# Side-chain requirements of a minibinder against a bacterial ASCH domain-containing protein

The target was an ASCH domain-containing protein from bacteria.

Target sequence: MMFARQLRARVRSGEITSSIRIWRSPRVRVGGRYPLLDGCIEVTRLEEIDLSDVTEAIAREGGFETLDALMETARHGRGERVFRVDFVFAPAAPDDAISDSDG

Starting binder sequence: PPLPENLKLYLIWFQKDDNTYNFYFYNKENGKEFYVYYTIYEGGEVEIEIEGDEPDEEELEEILYYIRKYVLQ

The two are predicted to dock like this:
Amino acid sequence: MMFARQLRARVRSGEITSSIRIWRSPRVRVGGRYPLLDGCIEVTRLEEIDLSDVTEAIAREGGFETLDALMETARHGRGERVFRVDFVFAPAAPDDAISDSDG
Amino acid sequence: PPLPENLKLYLIWFQKDDNTYNFYFYNKENGKEFYVYYTIYEGGEVEIEIEGDEPDEEELEEILYYIRKYVLQ
Repeated sequence: MMFARQLRARVRSGEITSSIRIWRSPRVRVGGRYPLLDGCIEVTRLEEIDLSDVTEAIAREGGFETLDALMETARHGRGERVFRVDFVFAPAAPDDAISDSDG
Repeated sequence: PPLPENLKLYLIWFQKDDNTYNFYFYNKENGKEFYVYYTIYEGGEVEIEIEGDEPDEEELEEILYYIRKYVLQ
């Protein structure tokens, strides 16, 4: 799961613990660990929701100033399904991530 | 496939998460970042979804090179 550069430190600190994604299918799983900075996020909840459930307050919880700013970022792909992803930051990199620095 | 030293994209990391392969790329020339989901369904059907910046044609060709290198081998 990718975060805008300005949000990554706030995810690492635990200030941001949720994100709204618009995907064609679920791209993460509960218990999944995904690299972020010097560690990872671990997904604690994955919920498919209606677009009407996404409020200004939820956008701000995800680190966006407005719902419009969130939607502009979230609508990059061809997905139509809206997911709420809850997560925590863990300081250890996930075991299943491999860097292409074998040379 | 292109030689690694001719590639613009740097693969920061990749990850196999169940039936989805995640790739995180950085383009050193323009600062663009790509987070790529490559999902293989049980019927062999493949789906690609990209977060971050929008790749141009050349960047997409390099993304596909890395997918072939790490998923199809």

All structures and binding effects described here are computational estimates, and none has been tested by experiment.

## The first and third strands

The starting binder served as the template, the best design so far, against which each variant was compared. The first edit, p.Trp13Gln, replaced a first-strand tryptophan that rested against target Pro35. It was predicted to weaken binding. Gln13 still met Pro35 and also reached target Ala97, but a glutamine probably covers the proline less effectively than a broad indole ring. The edit was discarded.

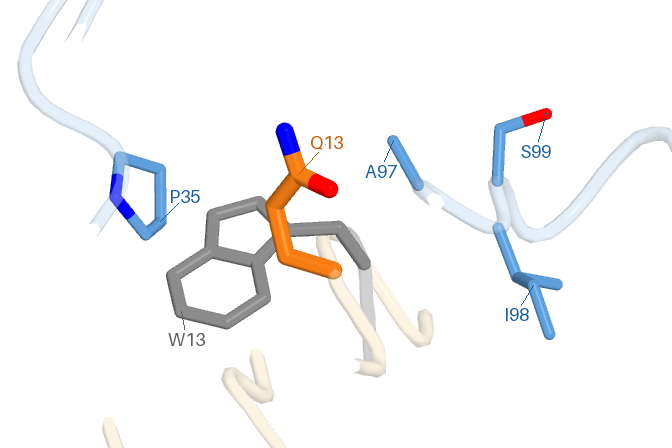
The p.Trp13Gln edit beside target Pro35, Ala97, Ile98 and Ser99, with the old side chain in gray, the new one in orange and target residues in blue. Only one of the repeated predictions is pictured each time, with dashes for its possible hydrogen bonds; the text counts only contacts that most of the models share.

On the third strand, p.Glu33Leu removed a glutamate that lay against target Met2 and Arg5 and formed salt bridges with Arg5 and Arg8. Predicted binding was essentially unchanged, and the template stood. The binder repositioned, bringing Leu33 against target Arg8. Nonpolar contact with the arginine may have offset the lost charge pairing.

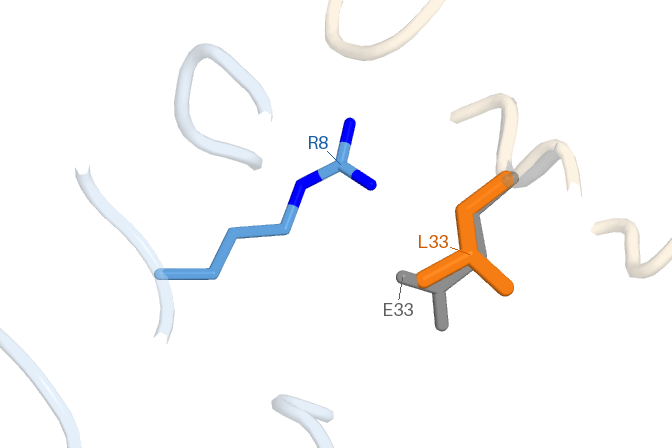
The p.Glu33Leu edit near target Arg8, with the old binder superimposed on the new placement.

The next variant combined p.Phe14Gln, p.Glu33His, p.Tyr35Ala and p.Glu49Lys. In the template, Phe14 paired through its backbone with target Ile98, Glu33 engaged Met2, Arg5 and Arg8, Tyr35 covered Met1 and Met2, and Glu49 contacted Trp23, Arg24 and Arg27. Predicted affinity decreased sharply, and the set was dropped. In an altered binding arrangement, Gln14 had no consistent partner, His33 met target Met2 and Arg8, Ala35 only grazed Met2, and Lys49 hydrogen-bonded to the backbone of His76. Lost aromatic surface and a charge reversal beside arginines were both plausible causes.

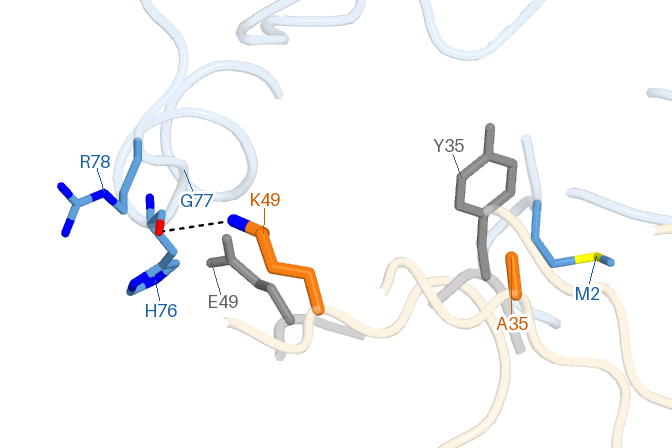
The p.Glu49Lys and p.Tyr35Ala edits with target Met2, His76, Gly77 and Arg78, the old binder overlaid on the new placement.

## The sheet facing target Arg27 and Arg29

Another variant carried p.Gln15Asn, p.Tyr37Val, p.Glu49Gln and p.Gly52Met. Gln15 had hydrogen-bonded to target Asp96 and the backbone of Arg33. Tyr37 had leaned on target Arg27, Glu49 had paired with its charge, and Gly52 had skimmed Met2 and His76. The variant came out far behind in the prediction and was set aside. No reliable complex emerged, so new contacts could not be assigned. Removing both a ring and a charge from around Arg27 may have contributed.

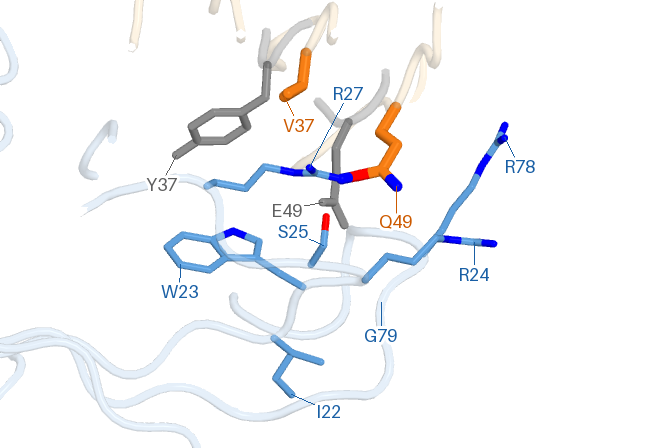
The p.Glu49Gln and p.Tyr37Val edits near target Trp23, Arg24, Ser25 and Arg27.

The edits p.Trp13Phe, p.Gln15Asp, p.Lys16Tyr and p.Gly44Asp were made together. Trp13 had contacted target Pro35, and Gln15 had contacted Arg33, Asp96 and Ala97, whereas Lys16 only brushed Asp96 and Gly44 had no regular partner. Predicted binding was much weaker, and none was retained. The binder settled differently, with Phe13 against target Val28, Arg29 and Tyr34 and the other new residues making no lasting contact. An aspartate at position 15 might have been repelled by target Asp96, although its effect was not isolated.

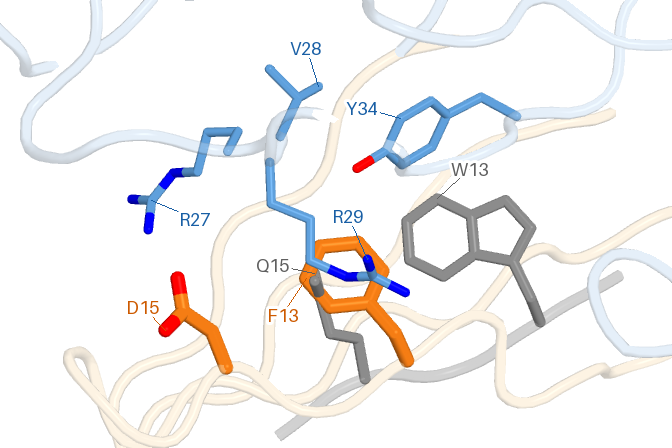
The p.Trp13Phe and p.Gln15Asp edits with target Arg27, Val28, Arg29 and Tyr34, the old binder superimposed on the new placement.

A further variant comprised p.Asp17Glu, p.Tyr24Phe, p.Glu47Ile and p.Glu49Arg. Asp17 had engaged target Arg29 and Tyr34, and Tyr24 had hydrogen-bonded to Arg8. Glu47 had formed salt bridges with target Arg24 and Arg27, and Glu49 with Arg27. The combination was predicted to weaken binding greatly and was rejected. The binder could not be placed with confidence, perhaps because an acidic stretch of its fourth strand had become positive opposite these arginines.

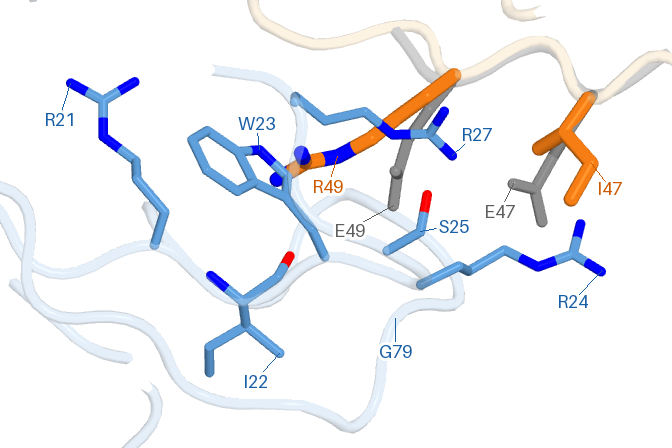
The p.Glu49Arg and p.Glu47Ile edits near target Trp23, Arg24, Ser25 and Arg27, with the variant laid onto the template's placement.

## The fourth strand and the rim of the interface

The single edit p.Glu51Gln neutralized a fourth-strand glutamate that formed a salt bridge with target Arg21 and hydrogen bonds with Trp23 and the backbone of Met2. Predicted affinity decreased steeply, and Glu51 was kept. The variant yielded no dependable complex. Because glutamine is nearly the same size, the result pointed to the carboxylate, which can pair with arginine while accepting hydrogen bonds through both oxygens.

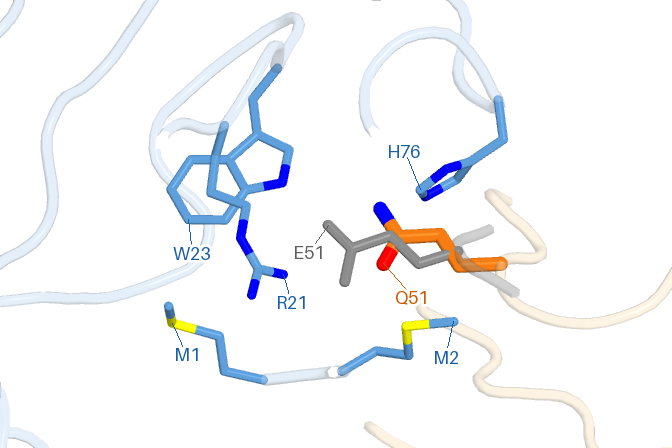
The p.Glu51Gln edit among target Met1, Met2, Arg21, Trp23 and His76.

On the first strand, p.Tyr10Lys replaced a tyrosine in marginal contact with target Ser101. The variant came out level in the prediction and was not adopted. Lys10 only brushed target Asp100. The backbone pairing of binder Phe14 with target Ile98 disappeared while binder Trp13 gained contacts, suggesting that this edge could rearrange at little cost.

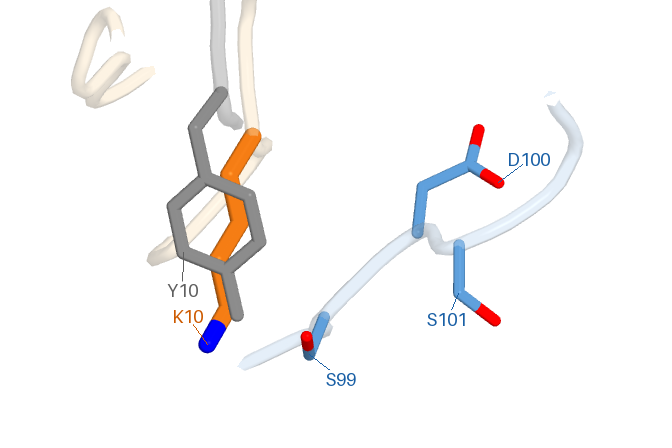
The p.Tyr10Lys edit near target Ser99, Asp100 and Ser101.

The edit p.Glu51Asp shortened the side chain that linked target Met2, Arg21 and Trp23 while preserving its charge. Predicted binding was weaker, though less so than with glutamine, and the template was unchanged. Asp51 lay against target Met2 and hydrogen-bonded to His76, but no longer reached Arg21 or Trp23. The site therefore appeared to need length as well as negative charge.

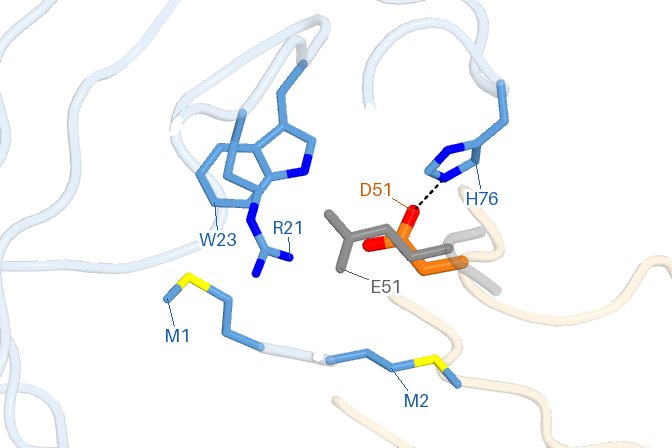
The p.Glu51Asp edit among target Met1, Met2, Arg21, Trp23 and His76.

In the binder's helix, p.Lys69Phe removed a salt bridge with target Asp100. Predicted affinity held about steady, so Lys69 stayed. Phe69 found no stable partner, while binder Tyr24 and Tyr35 gained contact with target Pro35. The original ion pair probably contributed little, as is common for those exposed to water.

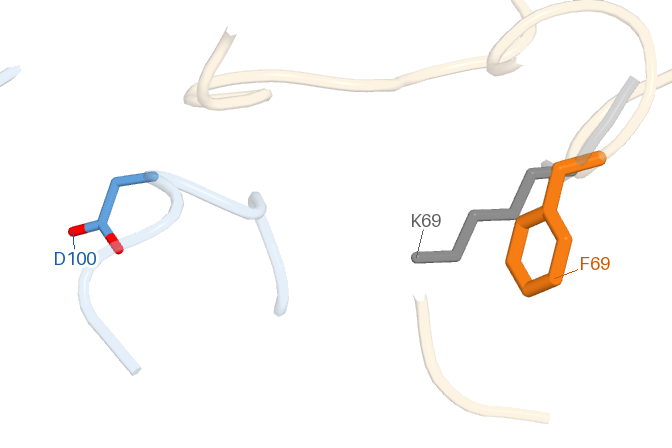
The p.Lys69Phe edit beside target Asp100.

The next variant joined p.Tyr26Phe, p.Tyr37Lys, p.Glu47Asp and p.Tyr66Glu. Tyr26 and Tyr66 had no persistent target contact, but Tyr37 rested on target Arg27 and Glu47 engaged Arg24, Ser25 and Arg27. Predicted binding was far weaker, and the edits were abandoned. No trustworthy arrangement was found. A lysine facing Arg27 and a shorter acid could each have been responsible, as could disturbance of the binder's own fold.

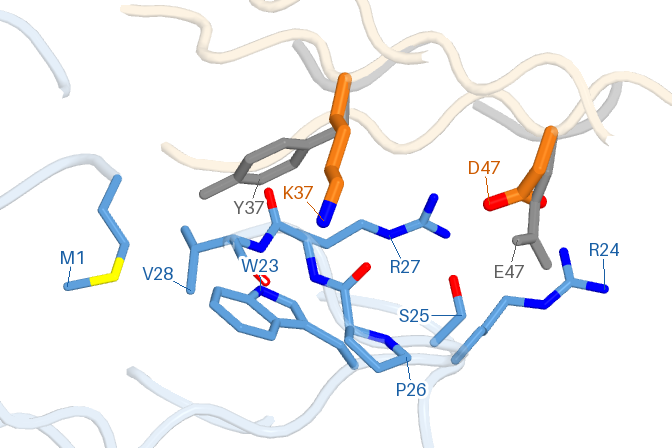
The p.Tyr37Lys and p.Glu47Asp edits near target Arg24, Ser25, Pro26 and Arg27, with the variant overlaid on the template's placement.

The edit p.Lys16Val replaced a first-strand lysine that scarcely reached target Asp96. It left predicted binding much as it was and was not carried forward. Val16 made no sustained contact, consistent with a position peripheral to the interface.

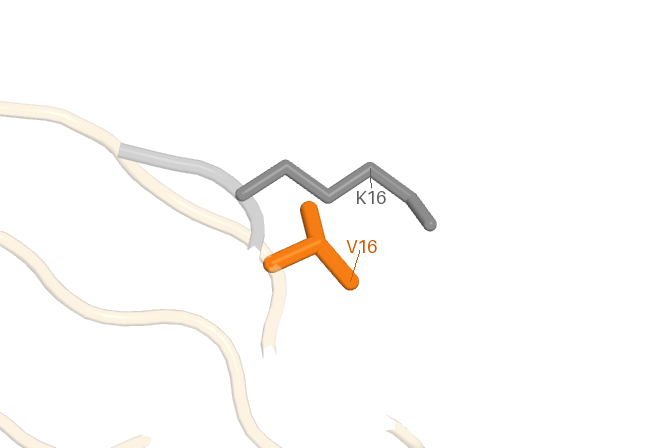
The p.Lys16Val edit, with no target residue near enough to be drawn.

## The surface facing the target's N-terminal region and Trp23

One variant brought together p.Lys8Arg, p.Ile12Leu, p.Lys32Asp and p.Glu49Thr. Neither lysine had a steady target partner. The backbone of Ile12 hydrogen-bonded to target Ser99, and Glu49 contacted Trp23, Arg24 and Arg27. Predicted affinity increased, and this variant became the template.

The binder adopted a new placement in which its Asp32 formed a salt bridge with target Arg5 and its Thr49 hydrogen-bonded to Arg27. Binder Arg8 remained unengaged, and Leu12 only grazed target Ala97. Exchanging a positive charge for a negative one near Arg5 was a plausible source of the gain, but no edit could be credited alone. Position 49 evidently did not require an acid in this setting.

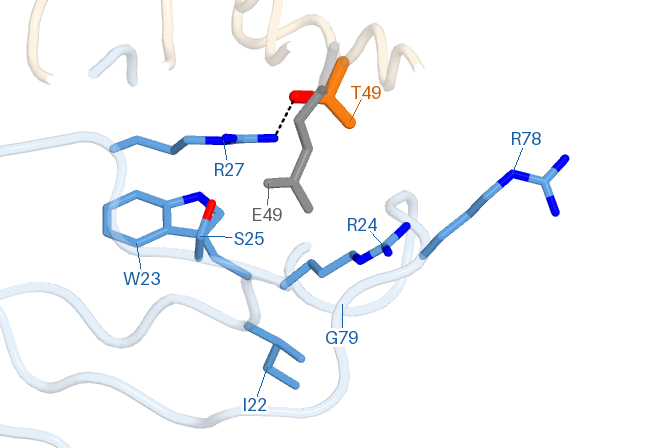
The p.Glu49Thr edit near target Trp23, Arg24, Ser25 and Arg27.

The edit p.Glu33Leu was then applied to the new template, in which Glu33 lay against target Met2 and Leu37 and hydrogen-bonded to the backbone of Leu37. It was predicted to strengthen binding and was incorporated into the template. The backbone of Leu33 hydrogen-bonded to target Arg8, and binder Tyr24 took up a hydrogen bond to the Leu37 backbone. The glutamate had already lost its salt bridges and sat among nonpolar side chains, which may explain why a previously neutral edit now helped.

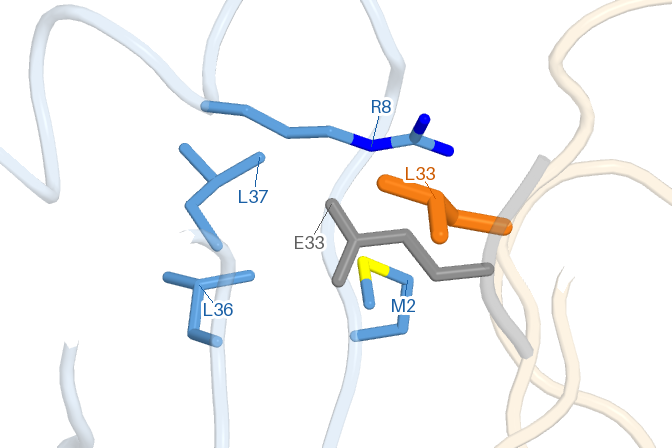
The p.Glu33Leu edit among target Met2, Arg8, Leu36 and Leu37.

The following variant carried p.Asp17Pro, p.Tyr37Phe, p.Thr39Val and p.Glu51Met. Asp17 had paired with target Arg29, Tyr37 had contacted Arg27 and hydrogen-bonded to the Met1 backbone, Thr39 had hydrogen-bonded to Arg27, and Glu51 had linked Met2, Arg21 and Trp23. The variant came out far behind in the prediction and was discarded. It gave no credible complex. Every edit removed a polar group used at the interface, and the earlier Glu51 variants suggested that losing this carboxylate might alone have sufficed.

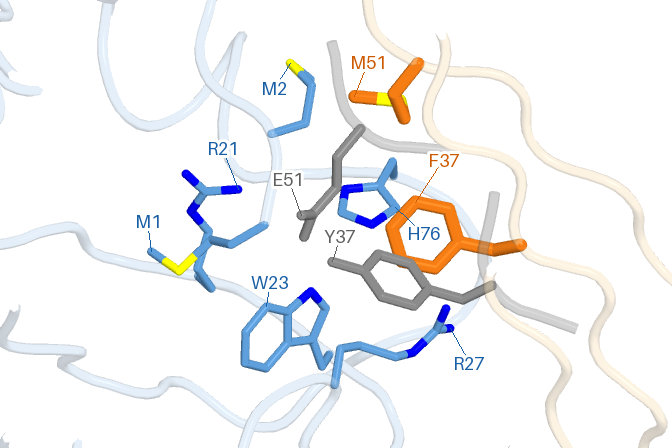
The p.Glu51Met and p.Tyr37Phe edits with target Met1, Met2, Arg21, Trp23, Arg27 and His76.

The edit p.Leu33Tyr enlarged the residue whose backbone hydrogen-bonded to target Arg8. Predicted binding was weaker, so leucine was retained. Tyr33 lost that bond and made only glancing contact with target Met2 and Arg8. The larger, rigid ring may have prevented the strand from approaching as closely.

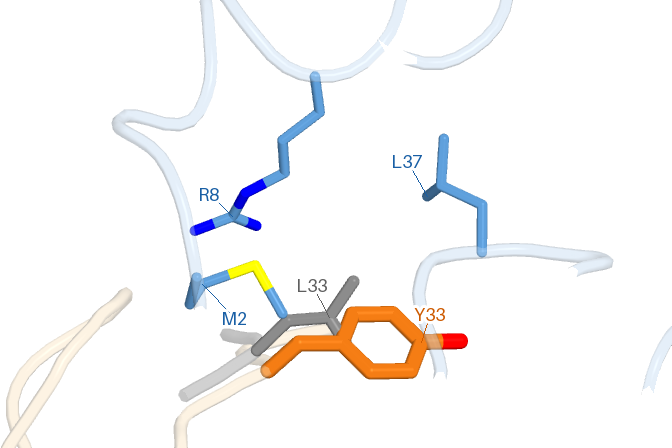
The p.Leu33Tyr edit near target Met2, Arg8 and Leu37.

Another variant combined p.Trp13Phe, p.Tyr35Val, p.Thr49Glu and p.Glu57Ala. Trp13 had covered target Tyr34, Pro35 and Ile98, while Tyr35 had lain on Met1 and Met2 and hydrogen-bonded to the Pro35 backbone. Thr49 had bonded to target Arg27, and Glu57 had no consistent contact. Predicted affinity decreased markedly, and the template stood. Phe13 kept only target Pro35, and Val35 hardly reached the methionines. Glu49 regained a salt bridge with target Arg27 and met His76 and Gly77, but binder Asp17 and Glu45 lost their salt bridges. The smaller side chains at positions 13 and 35 were likely, though unproven, contributors.

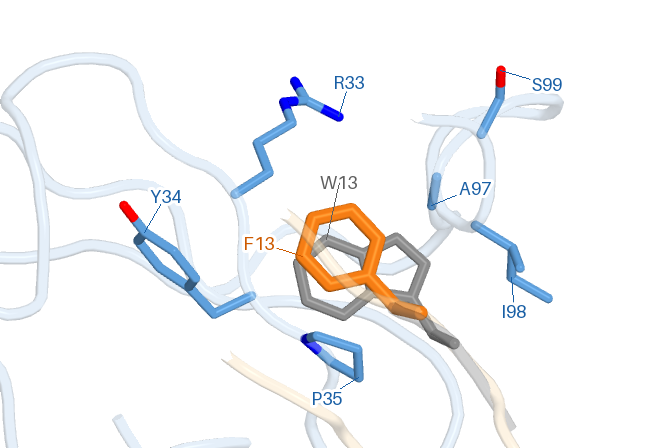
The p.Trp13Phe edit with target Arg33, Tyr34, Pro35, Ala97, Ile98 and Ser99.

## The interface as a whole

The best design carried p.Lys8Arg, p.Ile12Leu, p.Lys32Asp, p.Glu33Leu and p.Glu49Thr. Its interface was modeled with confidence, and its predicted binding was far stronger than that of the starting binder.

Its sequence was: PPLPENLRLYLLWFQKDDNTYNFYFYNKENGDLFYVYYTIYEGGEVEITIEGDEPDEEELEEILYYIRKYVLQ

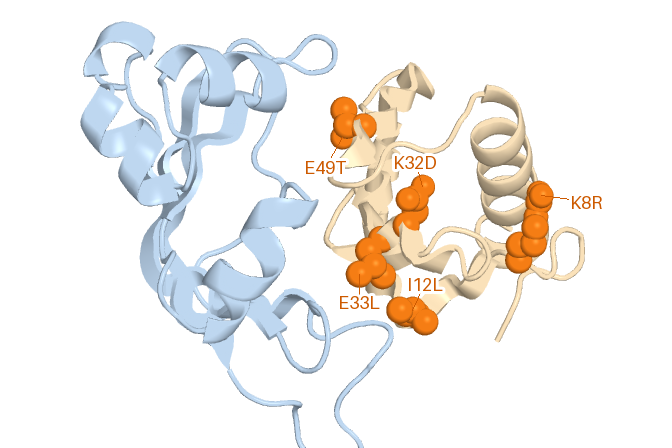
The whole final complex, with the target in pale blue, the binder in pale orange and side chains that differ from the start as orange spheres.

The predictions favored a binder sheet that offered acids and hydroxyl groups to an arginine-rich target. The clearest preference was for glutamate at binder position 51, long enough to reach target Arg21, Trp23 and the Met2 backbone. In the best design, binder Asp17 also paired with target Arg29, Asp32 with Arg5, Asp53 with Arg5 and Arg8, Glu45 with Arg24, and Glu47 with Arg27. Binder Thr39 and Thr49 hydrogen-bonded to target Arg27, and Tyr41 to Ser25. These contacts were not tested individually.

On the target's less polar surface, around Met1, Met2, Tyr34 and Pro35, the predictions favored large aromatic side chains. Binder Trp13 had direct support from a single edit, while Tyr24, Tyr35 and Tyr37 combined packing with hydrogen bonds to the target's backbone. Position 33 favored leucine over glutamate or tyrosine once the accompanying edits were present. Binder positions 10, 16 and 69 tolerated the replacements tried.

The predictions argued against neutralizing or shortening Glu51, replacing Trp13 with a smaller polar residue, and putting a bulky ring at position 33. On the less certain evidence of combined edits, they also argued against shrinking Tyr35 or Tyr37 and against placing lysine or arginine opposite target Arg24 and Arg27.